Q: The target is Protein C10, with this sequence: MARSETMPVLTSELAIEILGKTLEELQTPQNVKKLDEAKDNVGNEMLKMMQFLFPIVMQVQMDVIKEFGFPGGRDGIIKFAQMLRSLEREDAEVARLNALIKAYYLPPVSVNTGESPAEERASS

The starting minibinder is: SSLDEAAIEAAVRFLMKQLGVENAEIARELVRRAYRRAKREVKAELGDDKEEFTPAEVNRALYYVFSPGPFLLALEIKEEERRARERAQ

Predicted starting complex, target first:
């Protein structure tokens, strides 16, 4: 059948499988090495985290969703993310897994980055 | 502040370079809206209604701009680009 160009129906169960596979792939030695090397360029700057880490993570996720029948490339991953938004509201495991993937390029950063700008106490 | 505006412009450049956003003016407007919401989140986190943010606080605000997902922000901008093209026809 030559009609495999339609996207699959994204259920919570399928999303969990795809997100879990993405996390597995990010943990392979090749990708850990790429991520570690990219981190050398980042320091504690949010935009540098996104500039250097985001492309690595997104390529992994694009490759995984392609294995499950989604279009490759940027349009496919954007549509996948759009479909995930509804599922994240409905299924806490989907939300948890997607948050773990996002944390690779959006790690929570502190307003106190381990330095002590001691005068942050407000007098309101 | 100049730090806030520099962060907004850098975020716009990221969206254009990495996610295919095409219209800088539309992107800037929507990023600025997201950034304003992000500043409120940081103020609530600090318990402080300060006007000027340090670089670390600006960095945290950028986290809130992108934490729903950079793809979703890019999609929002692309939809507004589409609407703007339709209004010009």
């Amino acid at each position: 059948m030559a009609r495999s160009e339609t996207m699959p129906v994204l259920t919570s169960e399928l999303a969990i499988e795809i997100l879990g596979k993405t996390l597995e792939e990010l943990q392979t030695p090749q990708n850990v090495k790429k991520l570690d090397e990219a981190k050398d360029n980042v320091g504690n700057e949010m935009l540098k985290m996104m500039q250097f880490l985001f492309p690595i993570v997104m390529q992994v996720q694009m490759d995984v969703i392609k294995e499950f029948g989604f279009p490759g490339g940027r349009d496919g991953i954007i549509k996948f993310a759009q479909m995930l938004r509804s599922l994240e509201r409905e299924d806490a495991e989907v939300a948890r897994l997607n948050a773990l993937i996002k944390a690779y390029y959006l790690p929570p950063v502190s307003v106190n980055t381990g330095e002590s700008p001691a005068e942050e106490r407000a007098s309101s | 502040s100049s730090l806030d505006e520099a962060a907004i412009e850098a975020a716009v450049r990221f969206l254009m370079k990495q996610l295919g956003v095409e219209n800088a003016e539309i992107a800037r407007e929507l990023v600025r809206r997201a950034y304003r919401r992000a500043k409120r989140e940081v103020k609530a986190e600090l318990g402080d209604d300060k006007e000027e943010f340090t670089p670390a606080e600006v960095n945290r605000a950028l986290y809130y701009v992108f934490s729903p997902g950079p793809f979703l922000l890019a999609l929002e901008i692309k939809e507004e680009e589409r609407r703007a093209r339709e209004r010009a026809q």

A: Every structure and binding outcome here is computed, and none is measured by experiment.

Q: Is replacing the binder's Asn59 with Gly a gain or a loss for binding?

A: A predicted loss, so the start remains the working design. Asn59, in helix 3, hydrogen-bonds to the backbone of target Asn44 and Met46 and rests against Glu45 and Met46. Glycine has no side chain to make those bonds, which probably explains the drop.

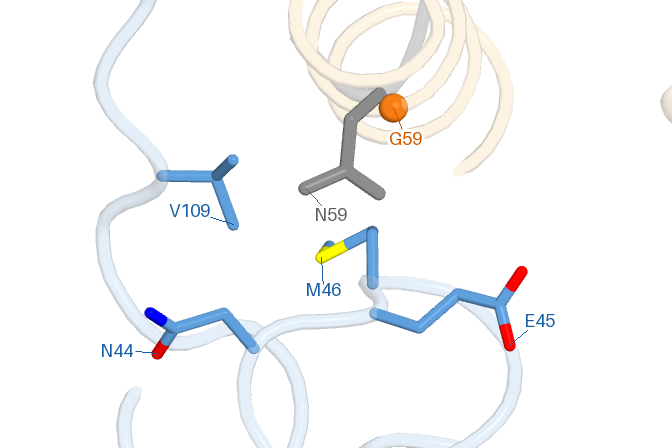
Asn59 to Gly, with the old side chain in gray, the new residue in orange, and target Asn44, Glu45, Met46 and Val109 in blue. These views use one predicted model apiece and draw its polar contacts as dashes; the text goes by what most predictions agree on, which may be fewer bonds.

Q: Which binds more strongly, the working design or one with Leu46 to Glu, Tyr63 to Arg and Pro70 to Val?

A: The working design, by a wide predicted margin. The original residues cover a largely nonpolar target surface, including Val111, Met46, Leu106 and Phe54. New charges may suit it poorly, but the variant cannot be placed reliably, so its contacts are unknown.

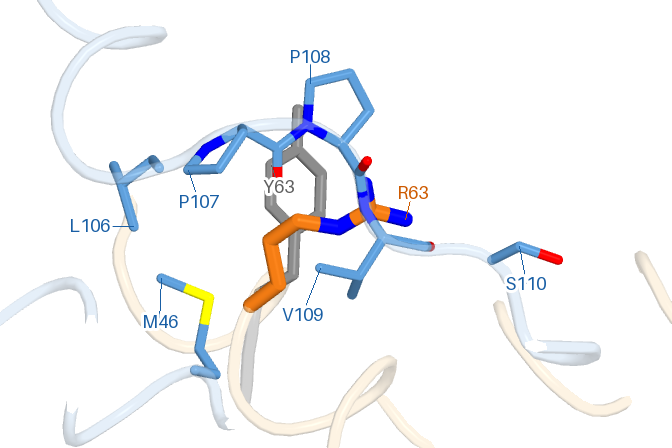
Tyr63 to Arg, laid onto the earlier pose, near target Met46 and Leu106 through Ser110.

Q: What do Leu46 to Gly, Glu57 to Leu and Asn59 to Leu do to binding?

A: Predicted binding becomes much weaker, and the design is set aside. Binder Leu46 and Glu57 normally lean on target Val111, and leucine cannot reproduce Asn59's side-chain hydrogen bonds. No dependable pose emerges to show which change matters most.

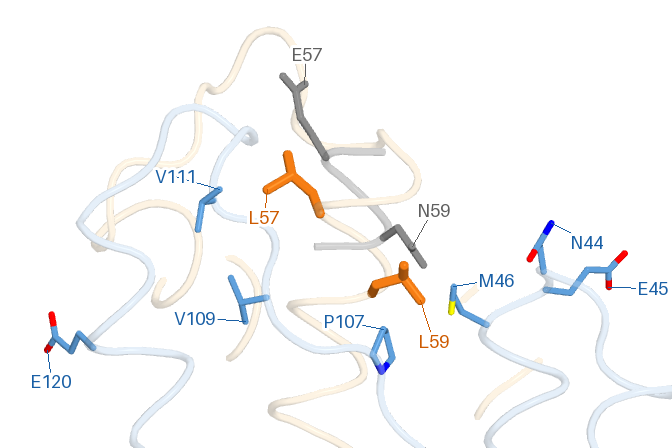
Asn59 to Leu and Glu57 to Leu, near target Asn44, Met46, Val109 and Val111.

Q: Does binding survive Ala11 to Phe, Asn59 to Met and Tyr63 to Phe intact?

A: No, it is predicted to weaken greatly, so none is kept. All three new side chains meet target Met50, but the binder shifts, Asn59's hydrogen bonds disappear, and binder Leu46, Glu57 and Arg60 leave target Val111. The new nonpolar contacts apparently do not compensate.

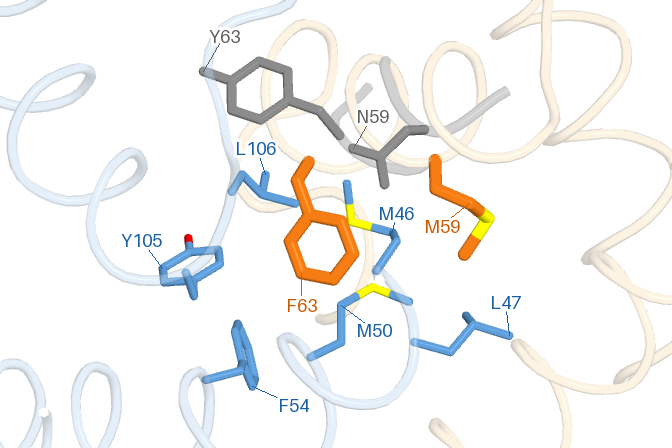
Tyr63 to Phe and Asn59 to Met, with the old binder laid onto the new pose, near target Met46, Met50, Phe54 and Leu106.

Q: Is Leu46 to Met, alone, a gain or a loss?

A: Seemingly a wash in the predictions, so leucine stays. Either side chain reaches from helix 2 to target Val111, suggesting that a similar nonpolar residue serves equally well. Binder Ala10 also loses contact with target Leu47, at no evident cost.

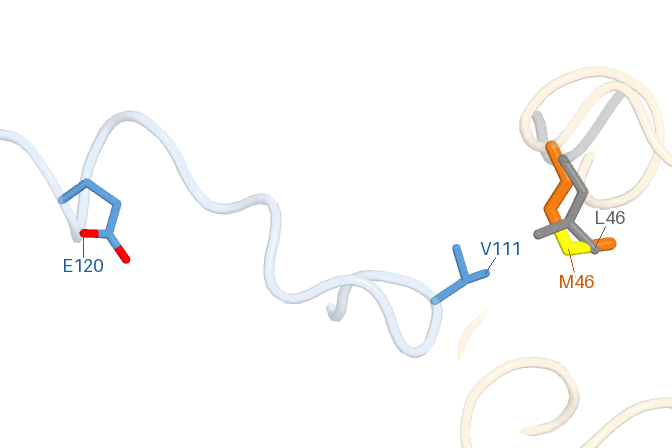
Binder Leu46 to Met, near target Val111 and Glu120.

Q: How does a design with Ala7 to Asp, Leu46 to Met and Lys78 to Gln rank?

A: The working design is predicted to bind far more strongly and stays. Binder Ala7 and Lys78 only graze target Leu47 and Ile78, respectively, and the variant has no trustworthy pose. Since Leu46 to Met is tolerated alone, the other replacements or the combination are the likely cause.

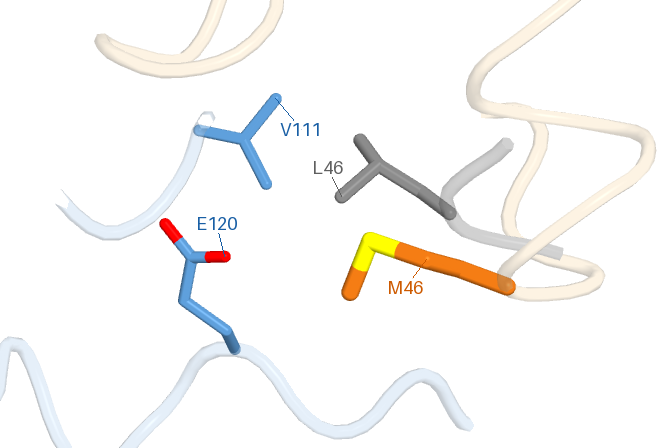
Binder Leu46 to Met, laid onto the earlier pose, near target Val111 and Glu120.

Q: What consequence does Ala10 to Gly have?

A: Predicted binding becomes much stronger, and this is now the working design. Ala10, in helix 1, sits against target Leu47, which glycine hardly reaches. Removing the methyl group might ease a tight fit, but the contacts do not explain so large a gain.

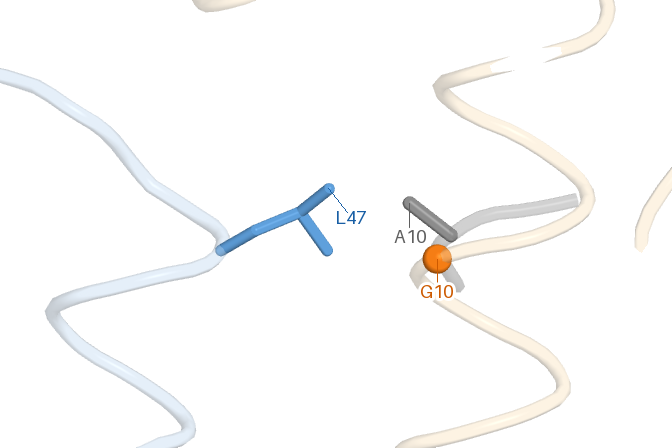
Ala10 to Gly, beside target Leu47.

Q: Does binding hold up under Gln18 to Thr, Phe71 to Met and Leu72 to Val?

A: Yes, it is predicted to improve, and all three carry forward. Thr18 keeps the backbone hydrogen bond to target Arg74 and adds contact with target Phe54. In helix 4, Met71 and Val72 give up contacts with target Met58 and Ala81, respectively, while binder Lys78 gains target Ile78. No single replacement can take the credit.

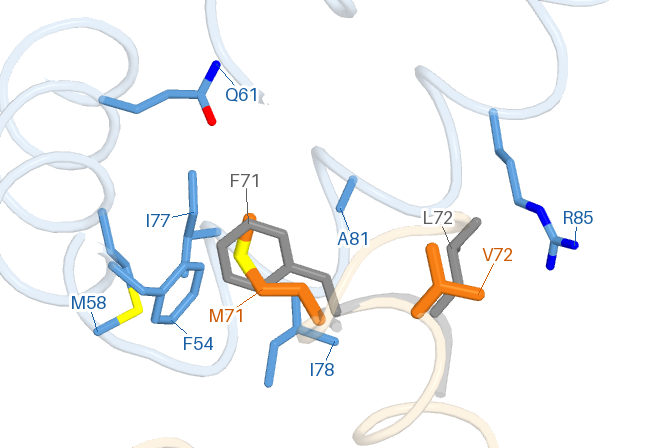
Phe71 to Met and Leu72 to Val, near target Phe54, Met58, Ile77, Ile78, Ala81 and Arg85.

Q: Does Phe66 to Ser count as a gain or a loss?

A: A computed loss, so phenylalanine stays. Its ring, on helix 3, lies against target Met50. Small, polar serine scarcely reaches that residue, and binder Pro70 loses it too, probably leaving a greasy patch poorly covered.

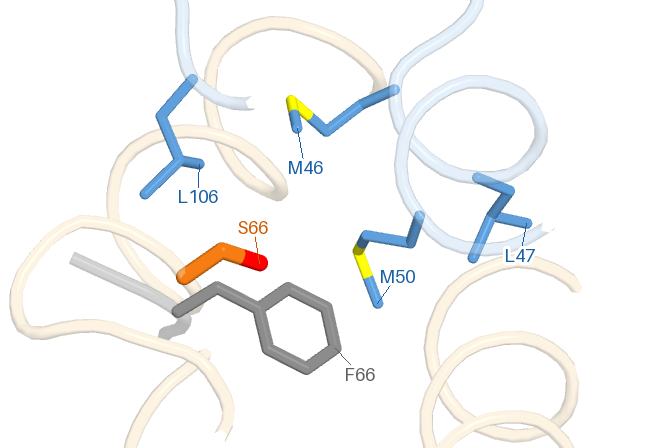
Phe66 to Ser, near target Met46, Leu47, Met50 and Leu106.

Q: Rank Ala7 to Phe, Asn59 to Tyr and Met71 to Leu together against the working design.

A: The working design stays far ahead in predicted binding. Phe7 gains target Leu47, and Leu71 keeps methionine's partners. However, Tyr59 lacks asparagine's hydrogen bonds, and binder Arg60 loses its own to the backbone of target Val109. Those missing anchors are a plausible cause.

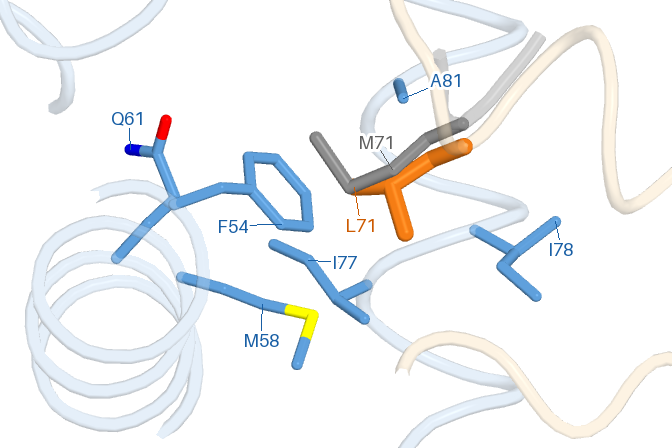
Met71 to Leu, near target Phe54, Ile77, Ile78 and Ala81.

Q: What follows from Leu19 to Gln, Arg60 to Val and Met71 to Leu?

A: Modelled binding becomes weaker, so none is kept. Polar Gln19 largely gives up leucine's contact with target Phe54, and Val60 touches target Val109 without arginine's hydrogen bond. Leu71 keeps its neighbours and adds target Met58, making it the less likely culprit.

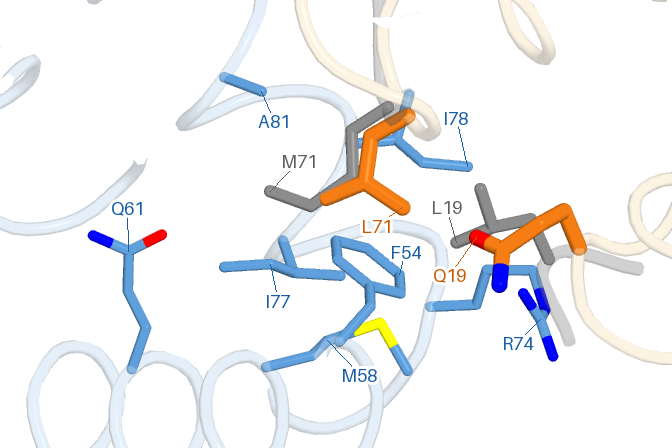
Met71 to Leu and Leu19 to Gln, near target Phe54, Met58, Arg74 and Ile77.

Q: Does binding survive Met71 to Tyr, Val72 to Leu and Leu75 to Gly?

A: Yes, and it improves in the predictions, making this the working design. Tyr71 adds target Met58, and Leu72 adds target Ala81 and Gln82, while Gly75 mostly withdraws from target Ile78 and Gln82. Binder Lys78 forms a salt bridge with target Asp75, and binder Thr18 reaches Met58. Fuller packing and the charge pair may both help.

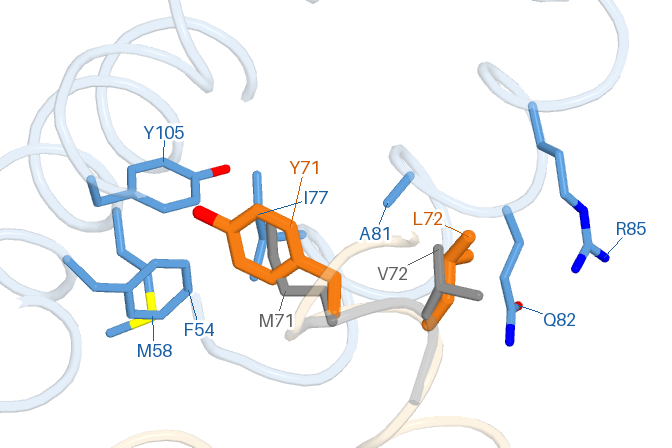
Met71 to Tyr and Val72 to Leu, near target Phe54, Met58, Ala81, Gln82 and Arg85.

Q: Are Phe14 to Leu, Lys17 to Arg and Phe66 to Val together a gain or a loss?

A: A predicted loss, so they are dropped. Leu14 keeps target Met50 but trades Phe54 for Gln51, and either residue at 17 only brushes target Arg74. Val66 actually gains target Met46 and Leu106. Losing two aromatic rings may outweigh those additions.

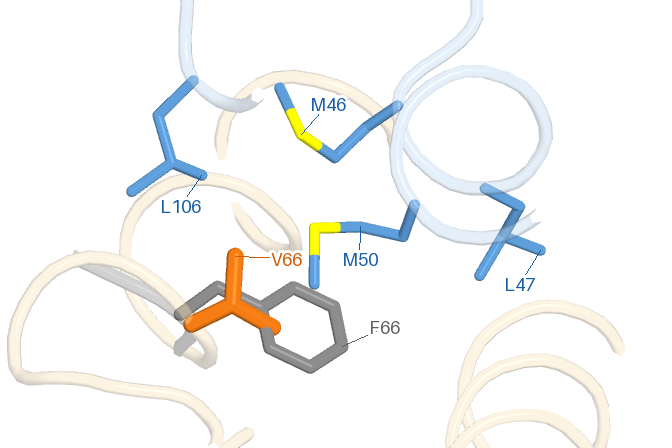
Phe66 to Val, near target Met46, Leu47, Met50 and Leu106.

Q: Which is stronger, the working design or one with Lys17 to Glu, Asn59 to Tyr and Tyr63 to Leu?

A: The working design, by a large computed margin. Tyr59 touches target Met46 without asparagine's hydrogen bonds, and Leu63 exchanges target Leu106 and Val109 for Pro107. Glu17 makes little contact, and the salt bridge to target Asp75 disappears. Several losses probably add up.

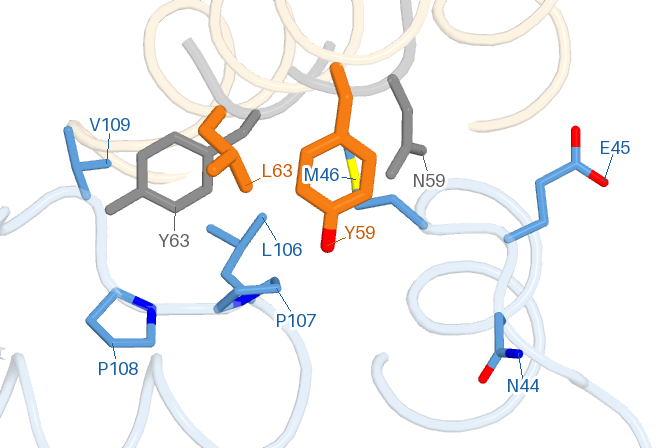
Tyr63 to Leu and Asn59 to Tyr, near target Asn44, Met46 and Leu106 through Val109.

Q: What effect does Pro70 to Val have alone?

A: Essentially none on predicted binding, so proline stays. In helix 4, valine keeps target Phe54 and lets go of Tyr105, suggesting that the latter contact is dispensable.

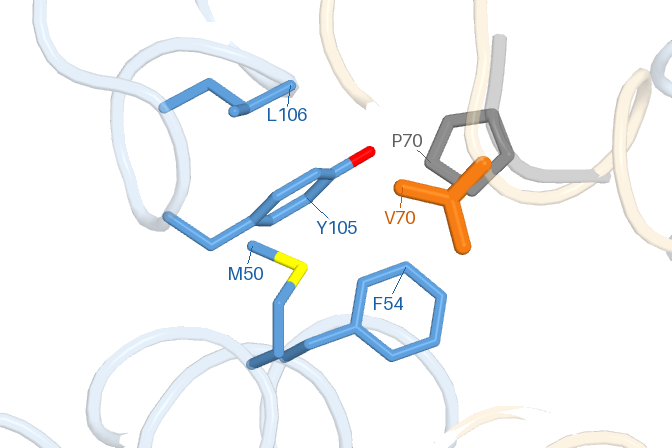
Pro70 to Val, near target Met50, Phe54, Tyr105 and Leu106.

Q: Does binding come through Leu72 to Glu intact?

A: Yes, it is predicted to be about the same, and leucine stays. Glutamate keeps target Arg85 but loses Ala81 and Gln82, and binder Thr18 loses its bond to target Arg74. A negative charge near Arg85 might compensate, though no salt bridge appears.

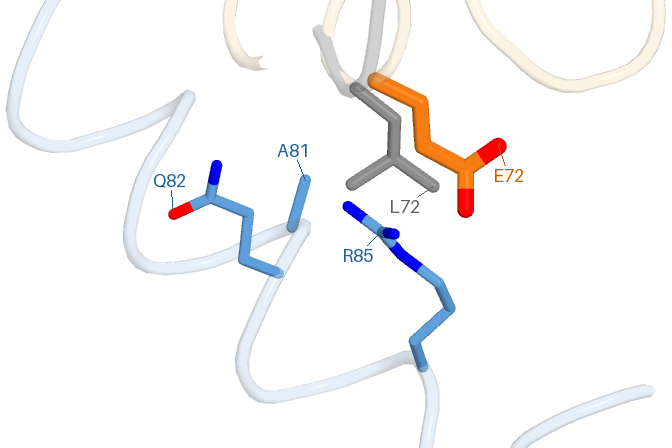
Leu72 to Glu, near target Ala81, Gln82 and Arg85.

Q: Do Glu57 to Phe, Arg60 to Tyr and Ser67 to Phe amount to a gain or a loss?

A: A large predicted loss, so none carries forward. The pose shifts, positions 57 and 60 leave target Val111, and the hydrogen bonds from Arg60 to target Val109 and from Ser67's backbone to target Lys102 vanish. Phe67 finds no stable partner. Three bulky rings may keep helix 3 from seating as before.

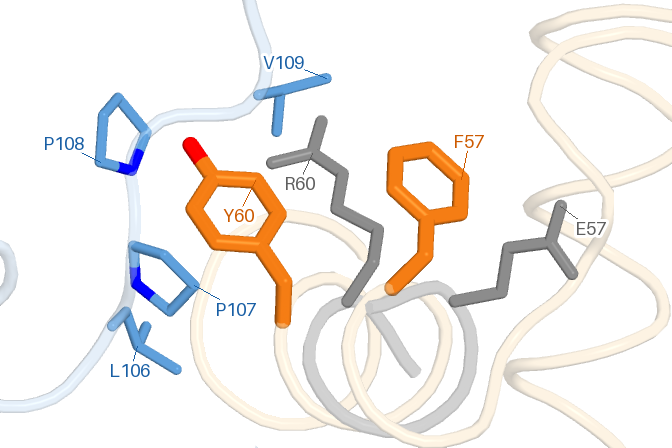
Arg60 to Tyr and Glu57 to Phe, with the old binder laid onto the new pose, near target Leu106 through Val109.

Q: How does Tyr63 to Ile rank against the working design?

A: They look equivalent in the predictions, so tyrosine stays. Isoleucine keeps target Met46 and Val109 and swaps Leu106 for Pro107, while binder Tyr64 picks up Val109. An aromatic ring therefore seems optional at 63.

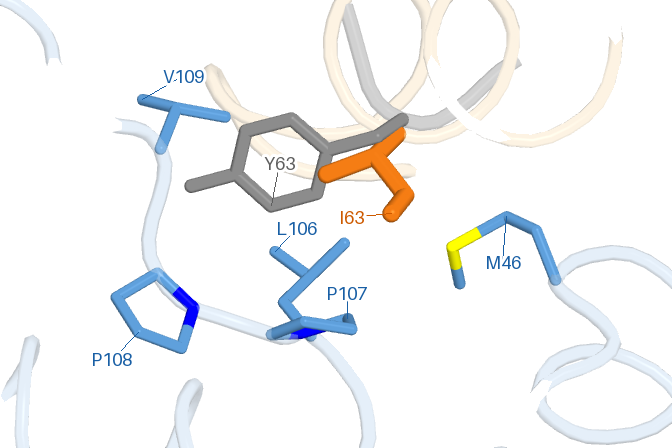
Tyr63 to Ile, near target Met46 and Leu106 through Val109.

Q: Which design ranks best overall?

A: The one carrying Ala10 to Gly, Gln18 to Thr, Phe71 to Tyr and Leu75 to Gly, which is predicted to bind far better than the start. Its sequence is: SSLDEAAIEGAVRFLMKTLGVENAEIARELVRRAYRRAKREVKAELGDDKEEFTPAEVNRALYYVFSPGPYLLAGEIKEEERRARERAQ

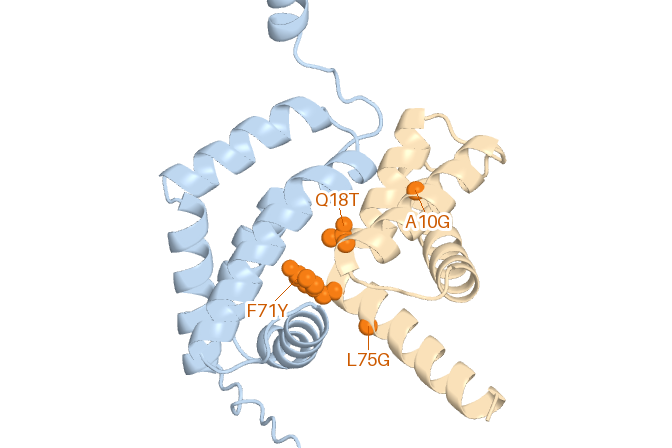
The final complex, with the target pale blue, the binder pale orange, and side chains that differ from the start as orange spheres.

Q: What does this target want from a binder?

A: The predictions favor nonpolar packing on its helices and hydrogen bonds to its exposed backbone. Binder Phe14, Leu19, Leu62 and Phe66 cover target Met46, Leu47, Met50 and Phe54, while a large side chain at 71 sits among target Phe54, Met58, Ile77, Ile78 and Ala81. Binder Asn59 is the clearest polar anchor, since every design replacing it ranks lower. Arg60, the backbones of Thr18 and Ser67, and Lys78's salt bridge plausibly support it.

Glycine is favored over alanine at binder position 10, and there is room for methionine at 46, isoleucine at 63, valine at 70 or glutamate at 72. The predictions argue against removing Asn59, putting a small polar residue at 66 and, on the evidence of combined replacements only, loading helix 3's polar positions with aromatic rings or placing charges at 46 and 63.